Reading a nanobody interface on a bacterial STAS/SEC14 domain, one swap at a time

The target is a bacterial STAS/SEC14 domain-containing protein, possibly one domain of a longer chain. The binder is a nanobody of 119 residues.

Target sequence: MPITYRVDAGEALILTTATGTLSDDDILAHKRALLDDPSVVPGMAELSDVRGVTELAVTTDGIRMFTSFDRTNARPDGRLAIVASEDFTFGTARMYQMGGAEDNVGVFRTVEEARDWLGLPTTE
Starting binder sequence: QVQLVESGGGLVQAGGSLRLSCAASGSDFKYYIHGWYRQAPGKQRELVATINDEEFSLYADSVKGRFTISRDNAKNTVYLQMNSLKPEDTAVYYCRHVDEEDTDDPGYWGQGTQVTVSS

Residues are numbered sequentially along each chain. Every structure and outcome here is computed, none has been tested at the bench, and whether any design really binds is unknown.

In the starting model, the nanobody sits mainly on target helices that supply T60, D61, R64, D87, F90, R94, M95, Q97 and M98. Strand residues V107 and F108 and loop residues E102 and R109 complete the contact area. It is a mixed surface: greasy methionines beside both positive and negative charges.

Each step below changes the baseline, meaning the best design so far. A swap is carried forward only if the predictions rank it above that baseline. Try to answer each question before reading on.

1. Binder R96, in CDR3, packs against the target's M98 and forms a salt bridge with its E102. Explain what R to V at position 96 does to the binding of the binder.
Result: It is predicted to impair binding severely, so the baseline stays. The model no longer settles on a reliable placement. Valine is greasy enough for a methionine but has no charge to offer E102, which probably matters here.

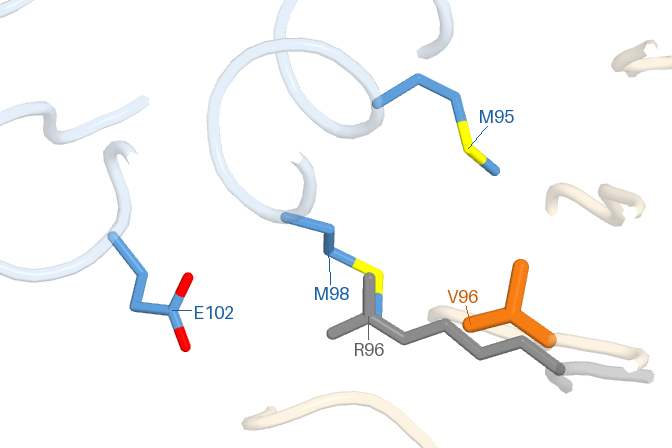
Close-up of R to V at position 96, with the old side chain gray, the new one orange and target residues M95, M98 and E102 blue. Here and below, any dashes link polar atoms that lie close in one sampled model; only those that persist from model to model count as bonds in the text.

2. Say we engineer R to T at position 96 and T to L at position 103 into the binder. R96 has the contacts just described. T103, also in CDR3, hydrogen-bonds to the target's Q97 and to the backbone of V107, and packs on V107 and F108. Gain, loss, or no real change in binding?
Result: A large loss, by prediction; the baseline stays. No trustworthy pose emerges. Neither swap is isolated, but leucine's side chain cannot form hydrogen bonds, a likely handicap at 103.

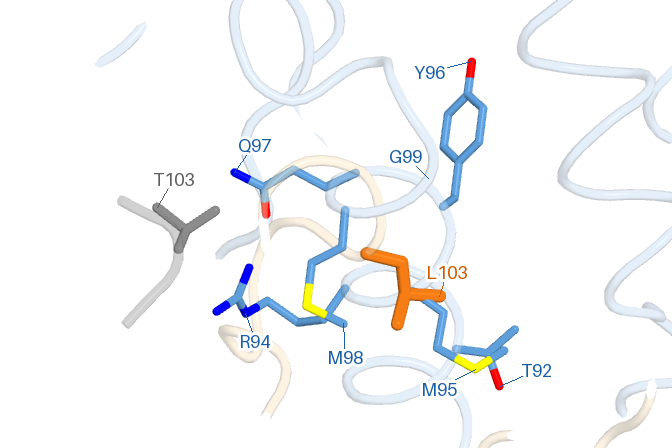
Close-up of T to L at position 103, laid onto the earlier design's pose, with target residues T92, R94, M95, Y96, Q97, M98 and G99.

3. Four swaps arrive together: L to R at position 58, R to K at 96, V to I at 98 and E to N at 100. L58, in CDR2, packs on the target's T60 and M95; R96 holds M98 and E102; V98 packs on M98; E100 packs on F90, bonds to R94 through its backbone and lies near the like-charged D87. Is this variant a weaker or stronger partner for the target?
Result: Much weaker, the model suggests, and the baseline stays. The binder has no dependable placement, so the cause cannot be pinned to one swap. A charged arginine replacing greasy leucine beside M95 is one plausible problem.

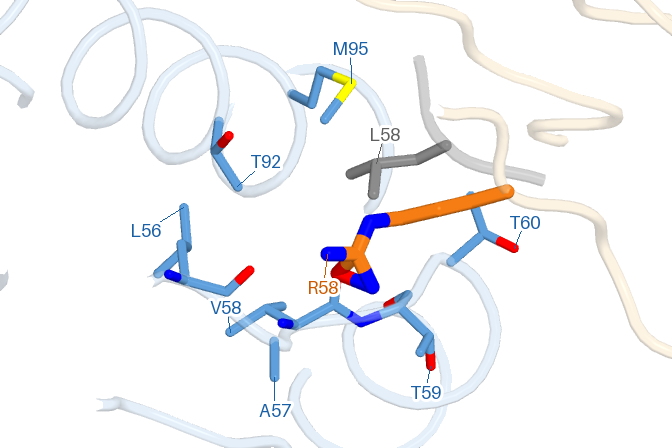
Close-up of L to R at position 58, with target residues L56, A57, V58, T59, T60, T92 and M95.

4. Explain what S to T at position 57, D to N at 99, E to Y at 101 and T to P at 103 do together to the binding of the binder. S57 has no steady target contact. D99 bonds to the target's R94 through its backbone, E101 forms a salt bridge with R109, and T103 makes its hydrogen bonds to Q97 and V107.
Result: They are predicted to impair binding severely; the baseline stays. Again the pose is unreliable, and the blame is shared among four swaps. Proline's side chain cannot replace threonine's hydrogen bonds, which may contribute.

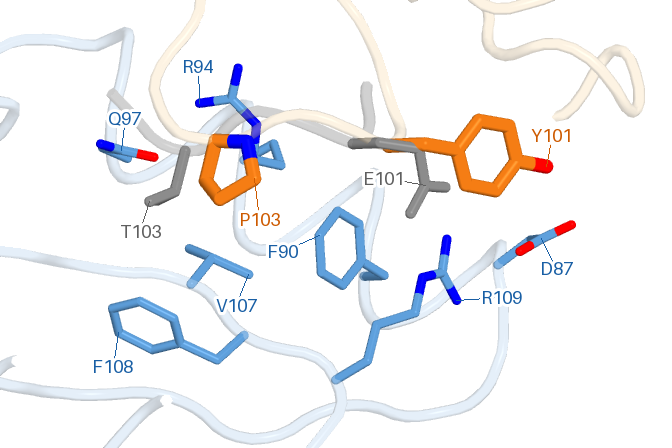
Close-up of T to P at position 103 and E to Y at position 101, laid onto the earlier design's pose, with target residues D87, F90, R94, Q97, V107, F108 and R109.

5. Say we engineer N to P at position 52, L to P at 58, V to L at 98 and E to N at 101 into the binder. N52 only grazes the target's D87, L58 packs on T60 and M95, V98 packs on M98, and E101 pairs with R109. Gain, loss, or no real change?
Result: A large predicted loss, leaving the baseline in place. The model finds no convincing arrangement. Two prolines stiffen the CDR2 backbone and could disturb its shape, though the other swaps may matter too.

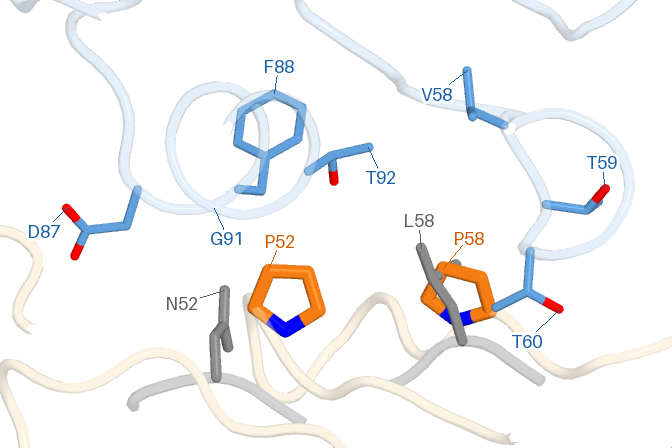
Close-up of L to P at position 58 and N to P at position 52, with target residues V58, T59, T60, D87, F88, G91 and T92.

6. R96 still packs on the target's M98 and pairs with E102. Is the R to N variant at position 96 a weaker or stronger partner for the target?
Result: Much weaker, by prediction; the baseline stays. Placement becomes uncertain once more. Asparagine is polar but uncharged, so it cannot keep the salt bridge with E102, the likeliest reason.

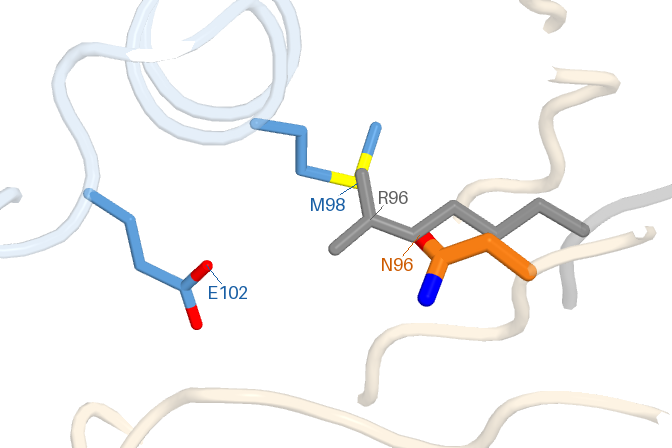
Close-up of R to N at position 96, with target residues M98 and E102.

7. T50, in CDR2, packs on the target's M95. Explain what T to I at position 50 does to the binding of the binder.
Result: It is predicted to enhance binding, and I50 joins the baseline. The new side chain packs on both M95 and M98, and nearby L47 reaches G99. Some contacts elsewhere disappear, including a backbone hydrogen bond from T103 to Q97. Isoleucine is larger and greasier than threonine, which probably suits the two methionines.

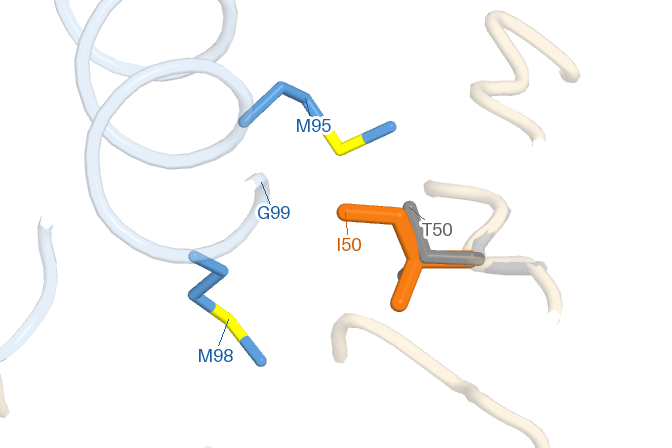
Close-up of T to I at position 50, with the old binder laid onto the new pose and target residues M95, M98 and G99.

8. Say we engineer D to N at position 102 into the binder. In the new baseline, this CDR3 residue makes only marginal contact with the target's R94. Gain, loss, or no real change in binding?
Result: No real change is predicted, and the baseline keeps D102. N102 makes the same marginal contact. Removing a charge probably costs little where the side chain has so little to do.

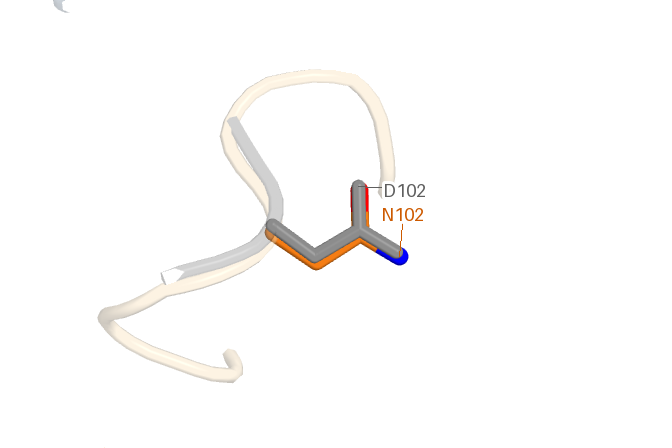
Close-up of D to N at position 102, where no target residue is close enough to be drawn.

9. D99 touches the target through its backbone, which hydrogen-bonds to R94. Is the D to G variant at position 99 a weaker or stronger partner for the target?
Result: Much weaker, it appears from the model, so the baseline stays. The pose is no longer reliable. Glycine makes a backbone more flexible, so the loop may hold its shape less well.

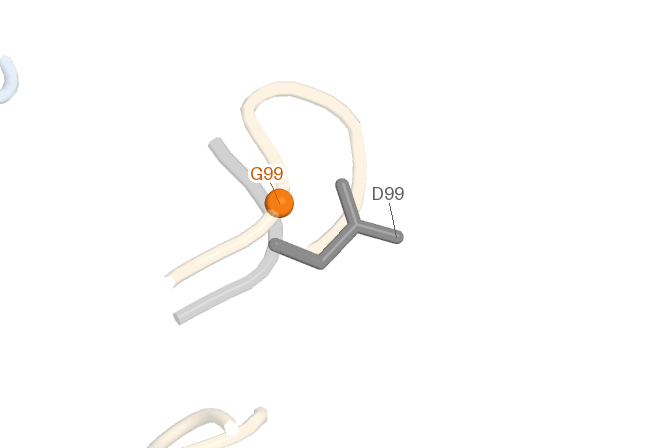
Close-up of D to G at position 99, where no target residue is close enough to be drawn.

10. Explain what I to L at position 33, I to E at 50, L to N at 58 and R to G at 96 do together to the binding of the binder. I33, in CDR1, packs on the target's R94, M95 and M98; I50 packs on M95 and M98; L58 packs on T60, I63 and M95; R96 pairs with E102.
Result: They are predicted to impair binding severely; the baseline stays. No solid pose survives, and no single swap can be blamed. Glutamate does place a charge where I50 met two greasy methionines, a probable mismatch.

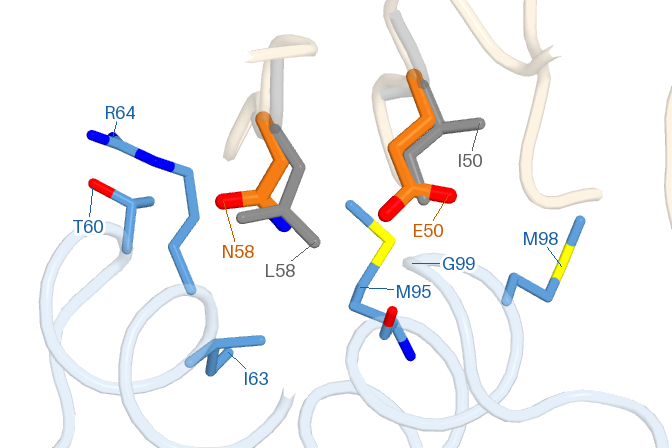
Close-up of L to N at position 58 and I to E at position 50, laid onto the earlier design's pose, with target residues T60, I63, R64, M95, M98 and G99.

11. Say we engineer R to S at position 96 and E to S at position 101 into the binder. R96 pairs with the target's E102; E101 pairs with R109 but also lies near the like-charged D87. Gain, loss, or no real change?
Result: A large predicted loss, and the baseline stays. Neither serine keeps a steady target contact, and the whole pose shifts: I33 moves off M98 and onto G91 and T92. Small, uncharged serine cannot form either salt bridge, a likely factor, though the two swaps are not separated.

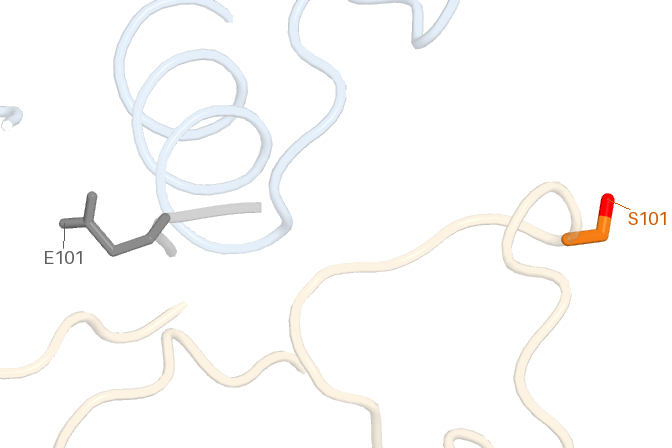
Close-up of E to S at position 101, with the old binder laid onto the new pose and no target residue close enough to be drawn.

12. L58 packs on the target's T60, I63 and M95. Is the L to Y variant at position 58 a weaker or stronger partner for the target?
Result: Weaker, by a plain margin in the predictions; the baseline stays. Y58 packs on I63, R64 and G99 and hydrogen-bonds to T67, but gives up T60 and M95. Tyrosine is bulkier and more polar than leucine, which may suit this greasy spot less well despite the added bond.

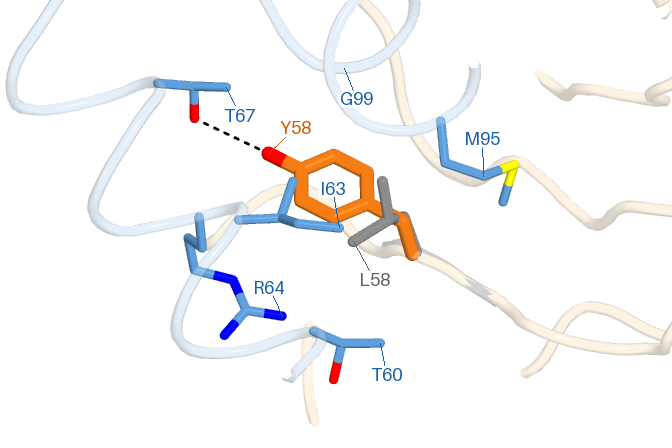
Close-up of L to Y at position 58, with target residues T60, I63, R64, T67, M95 and G99.

13. I33 packs on the target's R94, M95 and M98. Explain what I to H at position 33 does to the binding of the binder.
Result: It is predicted to impair binding severely, so the baseline stays. The model loses confidence in the placement. Histidine is more polar than isoleucine, probably a poor exchange beside two methionines.

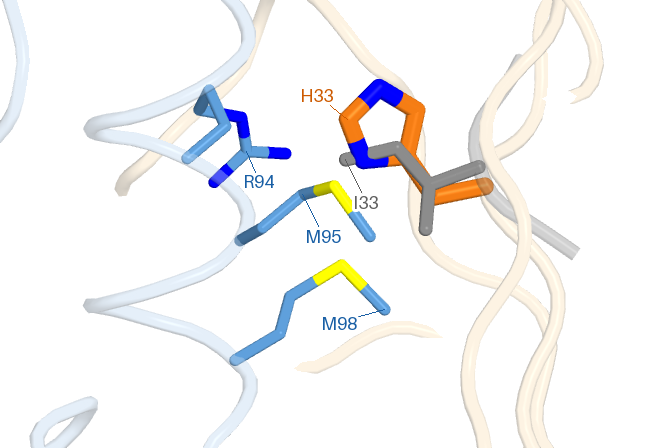
Close-up of I to H at position 33, with target residues R94, M95 and M98.

14. Say we engineer E to Y at position 101, D to I at 102, T to N at 103 and D to N at 104 into the binder. E101 pairs with the target's R109 near D87, D102 barely meets R94, T103 packs on R94 and V107 and hydrogen-bonds to the V107 backbone, and D104 has no steady contact. Gain, loss, or no real change?
Result: A large predicted gain; all four swaps join the baseline. Y101 packs on D87 and G91, and its backbone bonds to R109. N103 packs on F90 and F108 and hydrogen-bonds to E113. N104 bonds to Q97 and the V107 backbone, and packs on G106 and F108. I102 remains marginal. Replacing three acidic side chains probably eases repulsion near D87, but the credit cannot be divided.

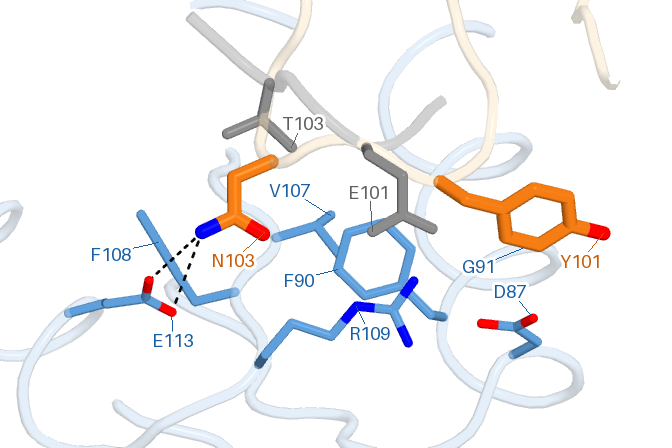
Close-up of T to N at position 103 and E to Y at position 101, with target residues D87, F90, G91, V107, F108, R109 and E113.

15. F56, in CDR2, packs on the target's T59, T60, I63 and M95, while D99 bonds to R94 through its backbone. Is the variant with F to N at position 56 and D to Q at position 99 a weaker or stronger partner for the target?
Result: Stronger, it appears from the predictions, and both swaps join the baseline. Yet N56 only brushes T60 and M95, Q99 keeps the same backbone bond, and L58 trades T60 and M95 for G99. These contacts don't explain the gain, and neither swap can claim it alone.

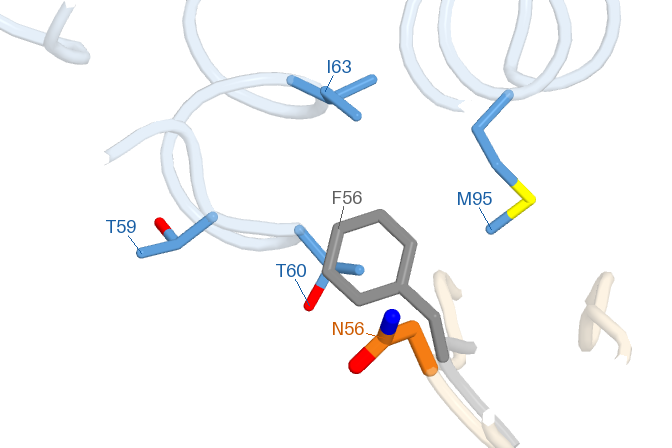
Close-up of F to N at position 56, with target residues T59, T60, I63 and M95.

16. Explain what I to N at position 33 and D to S at position 105 do together to the binding of the binder. I33 packs on the target's R94 and M95; D105, in CDR3, bonds to R94 through its backbone.
Result: They are predicted to impair binding severely, and the baseline stays. S105 keeps the backbone bond, but N33 makes only faint contact with G91, R94, M95 and M98. Polar asparagine is probably a poor stand-in for greasy isoleucine, though the swaps were not tested apart.

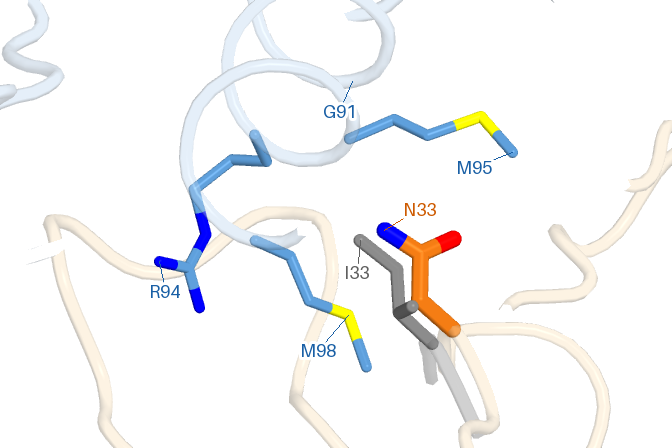
Close-up of I to N at position 33, with target residues G91, R94, M95 and M98.

17. Y101 packs on the target's D87 and G91, and its backbone bonds to R109. Say we engineer Y to D at position 101 into the binder. Gain, loss, or no real change in binding?
Result: A large loss, according to the model, so the baseline stays. D101 keeps the backbone bond but loses the packing on D87 and G91. Its negative charge near D87 and its missing aromatic ring are the likely reasons.

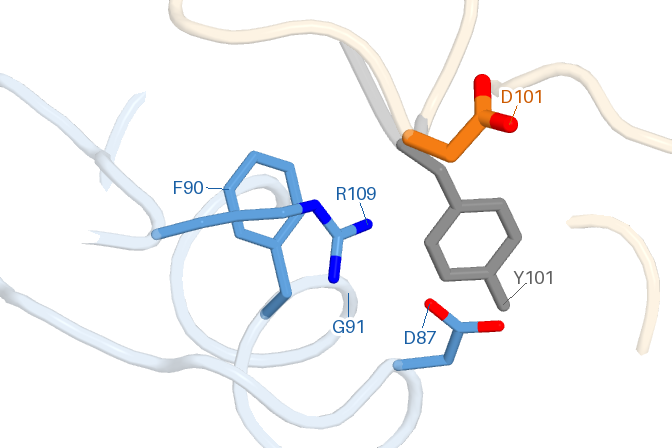
Close-up of Y to D at position 101, with target residues D87, F90, G91 and R109.

The overall best design is the baseline reached at step 15. It carries I50, N56, Q99, Y101, I102, N103 and N104, and is predicted to be a far better binder than the start.

Best binder sequence: QVQLVESGGGLVQAGGSLRLSCAASGSDFKYYIHGWYRQAPGKQRELVAIINDEENSLYADSVKGRFTISRDNAKNTVYLQMNSLKPEDTAVYYCRHVQEYINNDPGYWGQGTQVTVSS

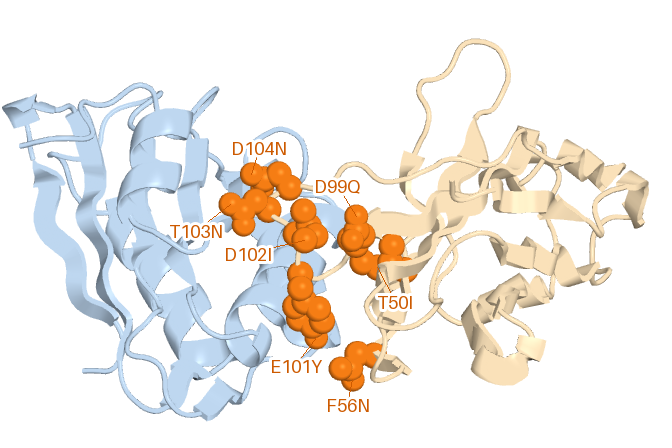
The whole complex of the best design, target pale blue and binder pale orange, with side chains that differ from the start as orange spheres.

What does this target want from a binder? The predictions favor a greasy center on its M95 and M98. Isoleucine at binder position 50 is the clearest improvement, since it was tested alone. Isoleucine at 33 also looks worth keeping: histidine alone fails there, and the leucine and asparagine variants fail in company. At 58, leucine is favored over tyrosine; arginine, proline and asparagine appear only in failed combinations.

Beside that center, keep a positive charge facing the target's E102. Arginine at 96 is the best-supported choice, because valine and asparagine each fail alone. Lysine was tried only alongside other swaps, so it remains an open question.

Near the target's D87, avoid a lone acid at 101 and favor tyrosine, in the context of the improved loop. Tyrosine also appeared in a failed combination, so its neighbors may matter. Asparagines at 103 and 104 offer hydrogen bonds toward Q97, V107 and E113, but their benefit was seen only as part of a group.

At 99, avoid glycine; glutamine is acceptable in the best design, with its separate effect unknown. Position 102 tolerates asparagine with little change, so it is a poor place to look for large gains.